Substitutions in a nanobody against a Desulfuromonadales cytochrome c

The starting design was a nanobody modelled against a largely helical patch of cytochrome c from Desulfuromonadales, which it met with its CDR loops and part of its framework. Every statement about binding here rests on computed structures and interface scores, not on experiments.

Target sequence: MNKSILFFSLFFLLAVQGQANEAPSLSLGKTLFESTELGSKGKSCQTCHSQGKGLDMIGDFNDEELKDIINACLRDALGGKLISVESQEMVALLAYVRKFQKR

Starting design: EVQLVESGGGLVQAGGSLRLFCAASGFTVSDYDMAWLRQAPGKRREWVALILIDGKAHYADSVKDRFTISRDNAKNTVSLQMNSLKPEDTAIYFCARDLFSGDPLWGQGTQVTVSS

In silico complex, binder last:
Amino acid sequence: MNKSILFFSLFFLLAVQGQANEAPSLSLGKTLFESTELGSKGKSCQTCHSQGKGLDMIGDFNDEELKDIINACLRDALGGKLISVESQEMVALLAYVRKFQKR
Amino acid sequence: EVQLVESGGGLVQAGGSLRLFCAASGFTVSDYDMAWLRQAPGKRREWVALILIDGKAHYADSVKDRFTISRDNAKNTVSLQMNSLKPEDTAIYFCARDLFSGDPLWGQGTQVTVSS
Repeated sequence: MNKSILFFSLFFLLAVQGQANEAPSLSLGKTLFESTELGSKGKSCQTCHSQGKGLDMIGDFNDEELKDIINACLRDALGGKLISVESQEMVALLAYVRKFQKR
Repeated sequence: EVQLVESGGGLVQAGGSLRLFCAASGFTVSDYDMAWLRQAPGKRREWVALILIDGKAHYADSVKDRFTISRDNAKNTVSLQMNSLKPEDTAIYFCARDLFSGDPLWGQGTQVTVSS
């Protein structure tokens, strides 16, 4: 079950297990989209946007614009802190959110 | 009851300017992301300008540097200053609240016609 426990026990403490076994951008994006830990209100992106609710027009926005929109939702809806637009976390969240665009 | 009412549309010659207004009732405009969209004959509705709660504004490429979205909190309005108008700007212009919420509020629209 925990394959890193075999001979990776000490090495696994230095290596991050989760990142090695999934496509990092989409897997991380899903985790962040569902996380209630991004803000102070106990909500996640999925709380308001389950099944892509409200996200059908995001295809009309370029990546820079959509990153600012994501940060506005994090700050204003979740009570969270802004994520750097260059971060791996923002890139992953953007990629996952793009899965809901309809056009 | 919440509503948005657009005004300020009309006929203007190419190169001219026009200011649209969106009057909000039942809520405070600065508490929401606000947007202008437009729909030309035979085309789908497209976004034009977005102003976020923190005041940051974004513009569609076709109107960037010509249009400016702003809020007037004293009058509870959102406006769209449109400069250097072109015939392709001819459309019905709509104000929207909370475009990404899953249940955005729309106004009735105001017609802008730009003649050559």

Numbering is sequential along each chain, without an antibody scheme. The binder's F100 in CDR3 packed against target I58, F61 and I69, while L99 and framework L37 lay on target M57. Framework W47 covered target D60, F61 and E65 and hydrogen-bonded to the D60 backbone, and R44 formed a salt bridge with that aspartate. CDR2 ran along the target helix from E65 to D76, mixing hydrophobic and charged contacts. Each mutant was built on the baseline, the best design up to that point.

The first mutant, F100M, replaced the ring lying against target I58, F61 and I69. It was inferior to the baseline by the score. Methionine reached the same residues, so a flexible chain probably filled this hydrophobic patch less well than a flat, rigid ring.

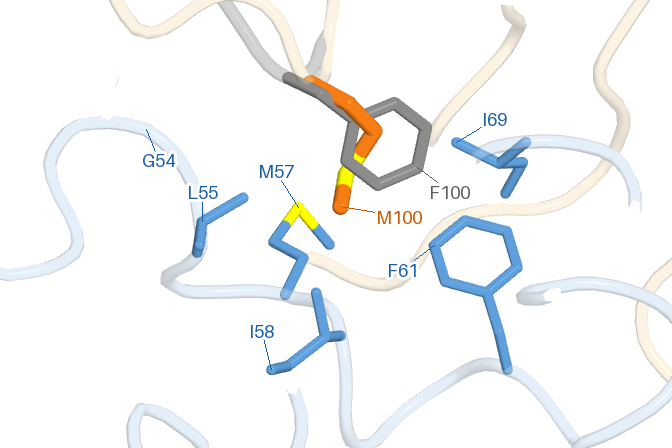
F100M among target M57, I58, F61 and I69, with the old side chain gray, the new one orange and target residues blue. Here and below, any dashes link polar atoms that lie close in one sampled model; the text follows the consensus of the predictions, so the two can differ.

S101N enlarged a CDR3 serine that only brushed target K53 and G54. The score made this mutant far inferior. Asparagine grazed target A77 instead, which may mean that the larger side chain had to shift to find room.

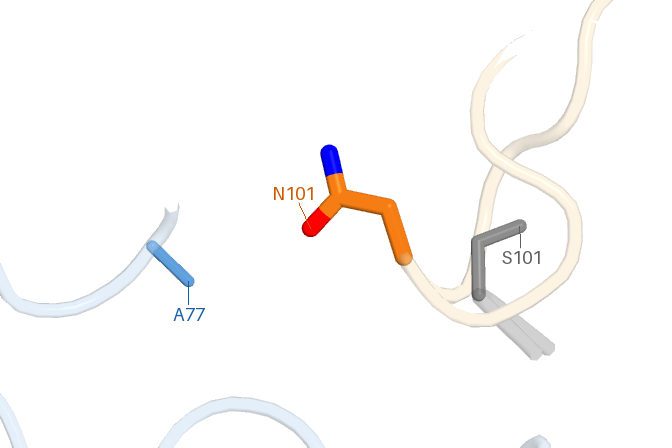
S101N beside target A77.

S101T added just a methyl group to that lightly contacting serine. The result was inferior by the score, though less severely. Threonine made marginal contact with target C48 and H49, again suggesting little tolerance for extra bulk.

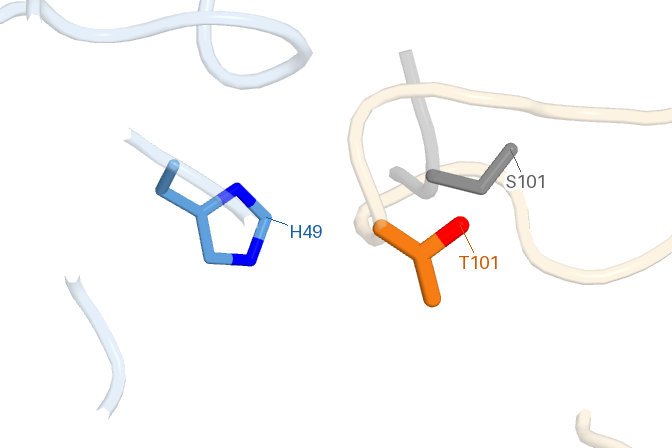
S101T beside target H49.

H58K+D98S changed a histidine that packed on target E65 and D68 and hydrogen-bonded to D68, along with an aspartate that had no consistent target contact. This pair was far inferior by the score, and no reliable binding pose emerged. Lysine suits an acidic surface in charge but may not have reproduced the ring's fit. The loss of D98 could equally have unsettled CDR3.

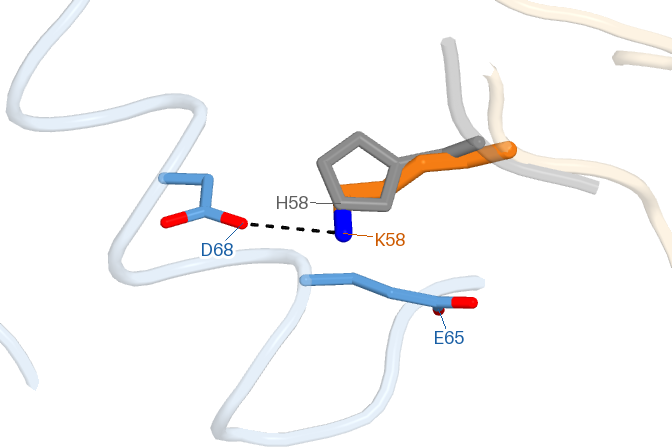
H58K near target E65 and D68.

Y59R exchanged a CDR2 tyrosine at the fringe of target E65. By the score it was superior, and it became the baseline. Arginine also scarcely reached E65, and the only new neighbor relationship was binder D61 approaching that like-charged glutamate. The contacts did not explain the gain, although positive charge near an acidic patch may have helped.

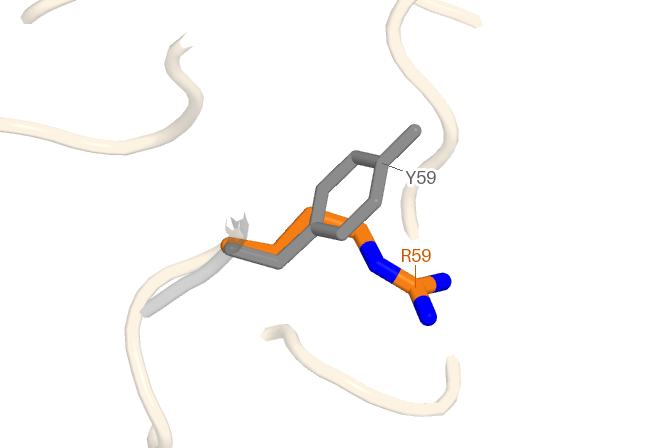
Y59R, with no target residue close enough to be drawn.

L50I+K56R altered a leucine resting on target I69 and a lysine that packed and formed a salt bridge with target D68. The mutant proved far inferior by the score. Isoleucine still met I69, and arginine kept the salt bridge but not the packing. Preserving charge and hydrophobicity was not enough, perhaps because the shapes fitted less closely.

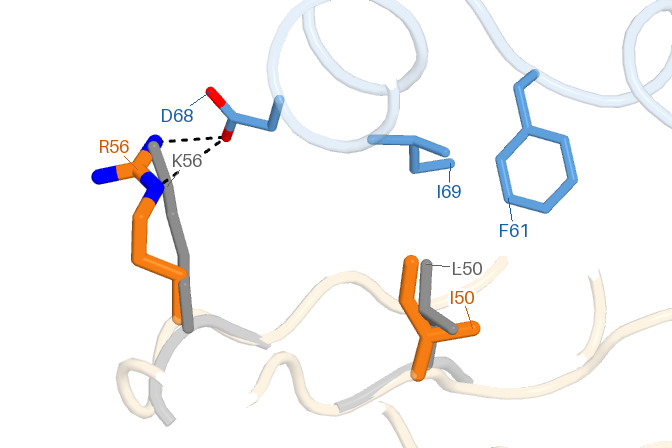
L50I+K56R with target F61, D68 and I69.

I53L+F100D changed the isoleucine lying on target D76 and the phenylalanine on the hydrophobic patch. It was far inferior by the score and could not be placed with confidence. The cost of burying a carboxylate among nonpolar residues was the likelier cause, though I53L was not tested alone.

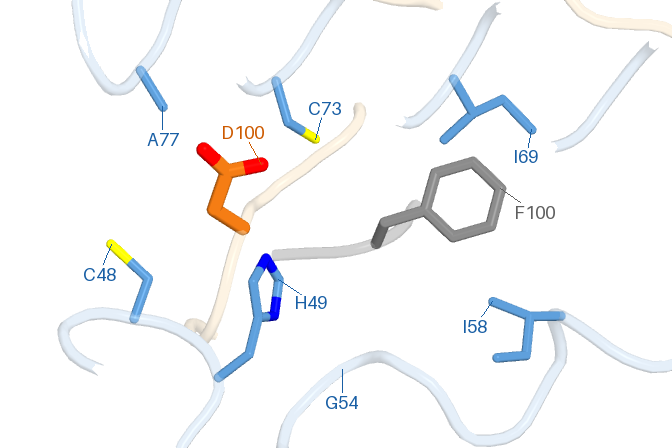
F100D laid onto the earlier design's pose, near target H49, I58, I69 and C73.

D33L+L50V replaced a CDR1 aspartate close to the like-charged target D76 and shortened the leucine on target I69. This combination was superior by the score and joined Y59R in the baseline. L33 had no persistent contact, while V50 packed on target F61. Relief of charge repulsion, a better fit at position 50, or both could have accounted for the gain.

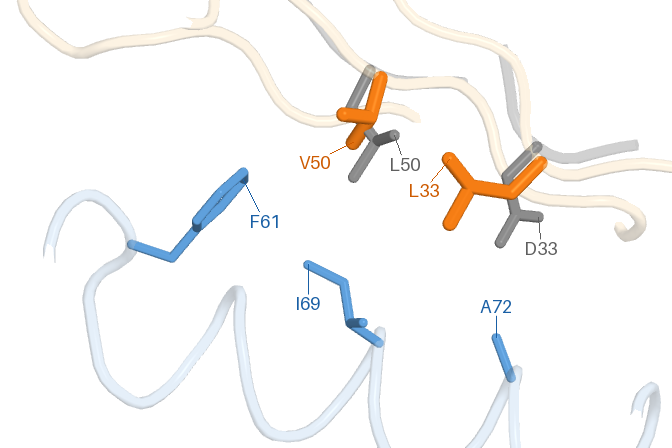
D33L+L50V with target F61, I69 and A72.

H58R+G102K substituted the histidine on target E65 and D68 and a CDR3 glycine that skimmed target K53 and G54. The score rated it far inferior, with no dependable pose. Arginine may have fitted poorly in the histidine's place, or the new lysine may have restricted the loop and been repelled by target K53.

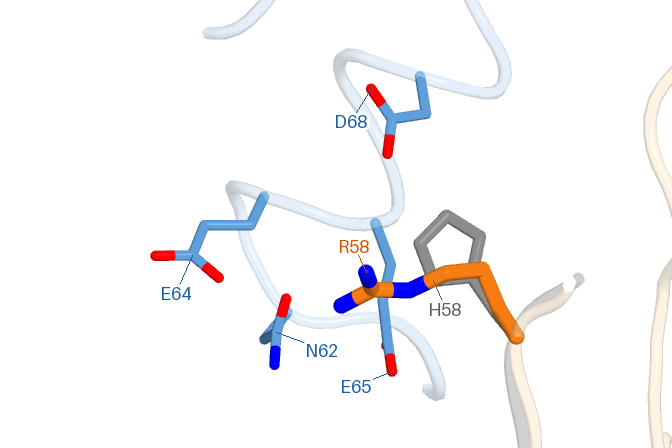
H58R near target N62, E64, E65 and D68.

H58Y+F100Q changed that same histidine together with the ring on target I58, F61 and I69. It too was far inferior by the score, and its placement was uncertain. Tyrosine could have disrupted the hydrogen bond to D68, while glutamine brought a polar amide to a nonpolar surface.

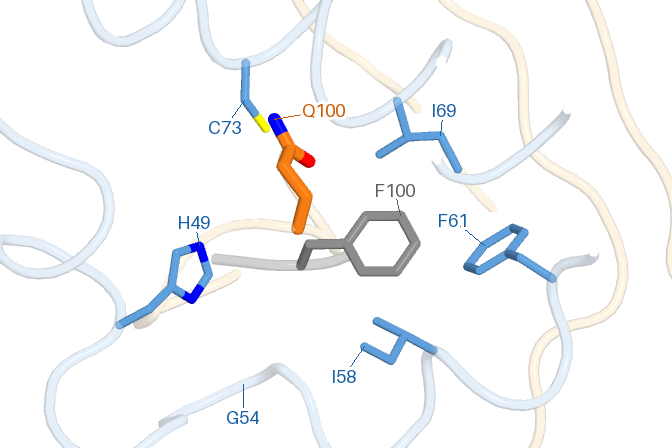
F100Q among target H49, I58, F61 and I69.

L99V shortened a leucine that, in this baseline, made only glancing contact with target G54 and M57. The mutant came out far inferior by the score. Valine grazed G54 alone, and in CDR2, L52 lost its packing on target A72 and D54 its packing on target R75. These distant losses suggested that leucine helped set how the whole binder sat.

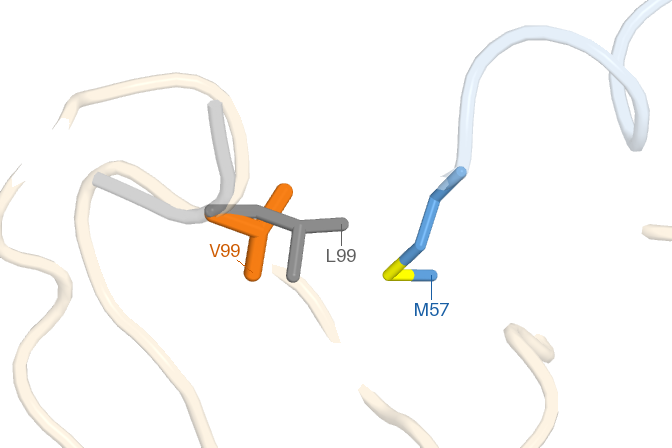
L99V beside target M57.

D54T+S101I removed the aspartate that packed and paired with target R75 and enlarged the serine near target K53 and G54. By the score it was far inferior, and the model found no convincing pose. Threonine could not supply the salt bridge, and isoleucine added bulk where smaller increases had already scored poorly, so either may have been responsible.

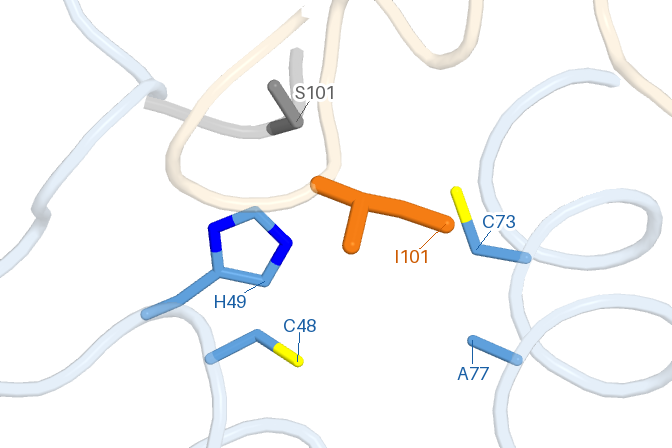
S101I near target C48, H49, C73 and A77.

L99Y+G102S enlarged two lightly contacting CDR3 residues, the leucine by target G54 and M57 and the glycine by target K53 and G54. The outcome was far inferior by the score. Y99 packed on target M57 and S102 on target K53, but binder L37, V50 and D54 lost their packing on target M57, F61 and R75, respectively. The new contacts apparently came at the expense of the wider fit.

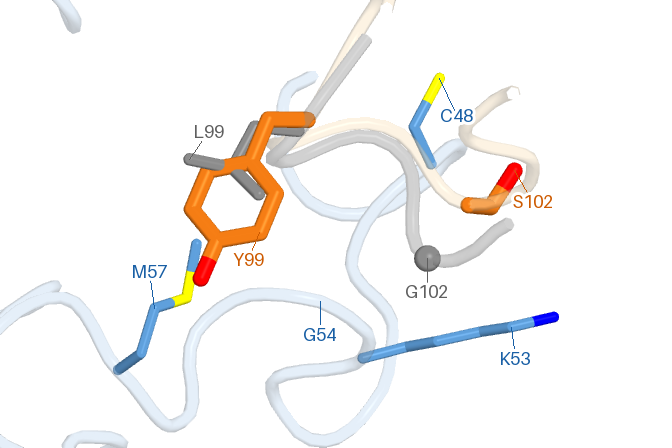
L99Y+G102S with target C48, K53, G54 and M57.

L52K+I53H replaced neighboring hydrophobic residues that lay on target D68 and A72 and on target D76, respectively. This mutant was far inferior by the score and lacked a trustworthy pose. Despite the acidic residues nearby, this stretch of helix may have needed nonpolar cover, especially over the alanine.

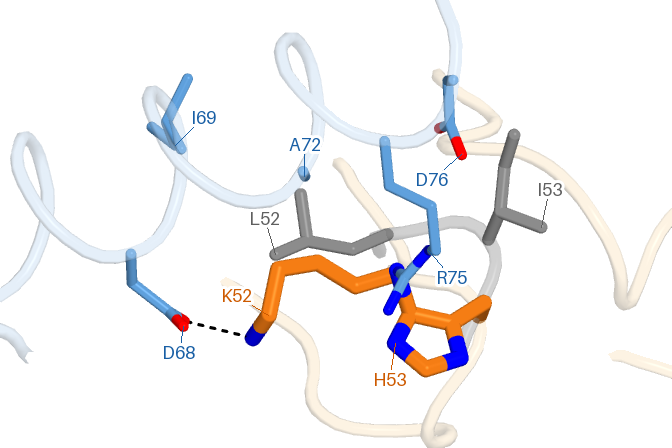
L52K+I53H along target D68, I69, A72, R75 and D76.

F100M was then applied to the current baseline, where phenylalanine still packed on target I58, F61 and I69. This time it was far inferior by the score. Methionine contacted target M57, I58 and F61 but no longer I69, and binder V50 came off F61. With a smaller residue at position 50, the interface may have depended more on the ring.

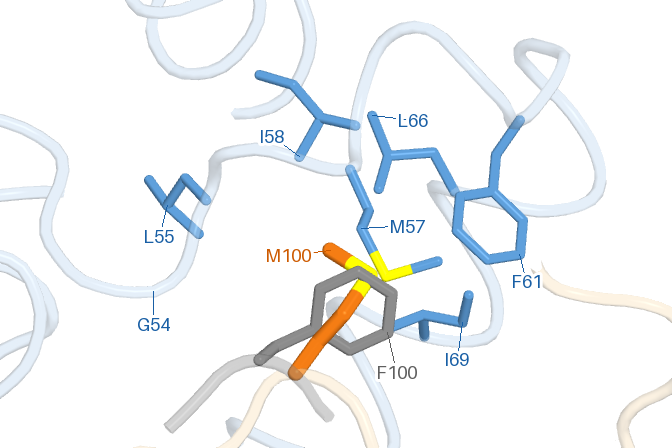
F100M among target M57, I58, F61, L66 and I69.

K56Y+F100I exchanged the lysine paired with target D68 and the ring on the hydrophobic patch. The score placed it far inferior, and no pose could be assigned confidently. Tyrosine could not keep the salt bridge, and isoleucine probably covered the patch less fully, but their separate effects were unknown.

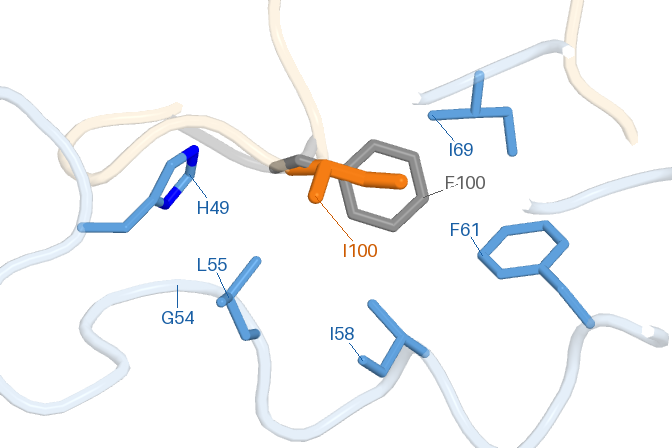
F100I among target L55, I58, F61 and I69.

I53H on its own changed the isoleucine resting on target D76. It was inferior by the score. Histidine packed on and hydrogen-bonded to target R75, while binder L33 gained packing on target I69 and A72 and a backbone hydrogen bond with D76. However, binder V50, L52 and D54 lost their packing on target F61, A72 and R75, respectively, which seemed to outweigh those gains. The milder decline implied that L52K had contributed to the poor result of the earlier pair.

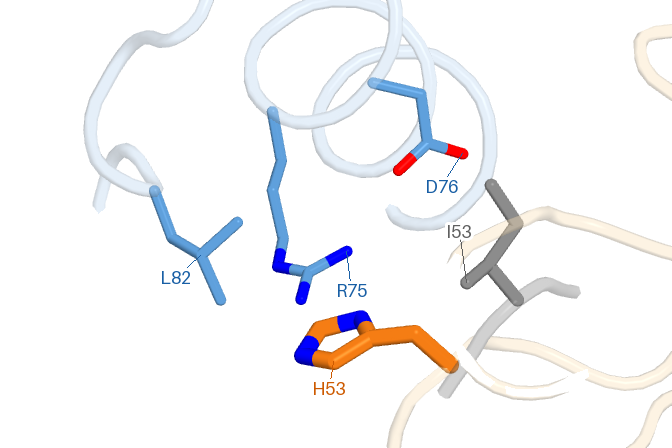
I53H near target R75, D76 and L82.

The best design overall was D33L+L50V+Y59R. It was superior to the start by the score, and its predicted interface was moderately confident.

Final design: EVQLVESGGGLVQAGGSLRLFCAASGFTVSDYLMAWLRQAPGKRREWVAVILIDGKAHRADSVKDRFTISRDNAKNTVSLQMNSLKPEDTAIYFCARDLFSGDPLWGQGTQVTVSS

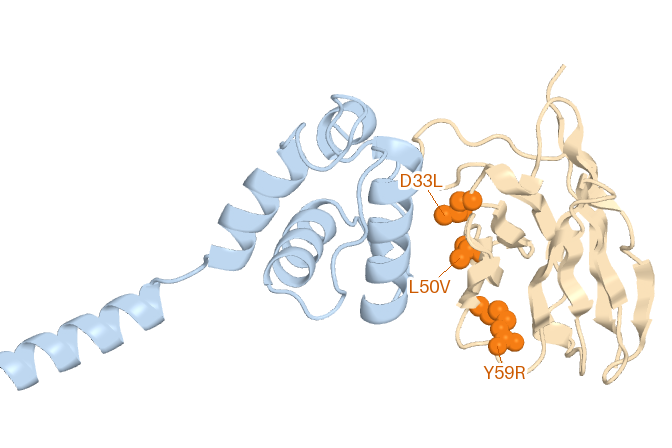
The final complex, with the target pale blue, the binder pale orange and the side chains that differ from the start as orange spheres.

For this target, the predictions favor phenylalanine at binder position 100, against the hydrophobic patch of target I58, F61 and I69. Binder V50 and W47 packed on F61 as well, and L37 covered target M57, although neither framework residue was varied. Along the helix, the favored pattern is nonpolar L52 and I53 over target A72 and D76, with H58 and K56 engaging target D68 and D54 pairing with target R75. Much of that evidence came from double substitutions, so the individual requirements are less certain.

At the edges, the predictions favor arginine at binder position 59, and leucine instead of aspartate at 33 when combined with V50. In CDR3 they favor keeping L99, the small S101 and, more tentatively, G102, however light their contacts. They argue against replacing the F100 ring with flexible or polar side chains, adding bulk at 101, giving up the CDR2 salt bridges, or gaining a local contact at the cost of packing elsewhere.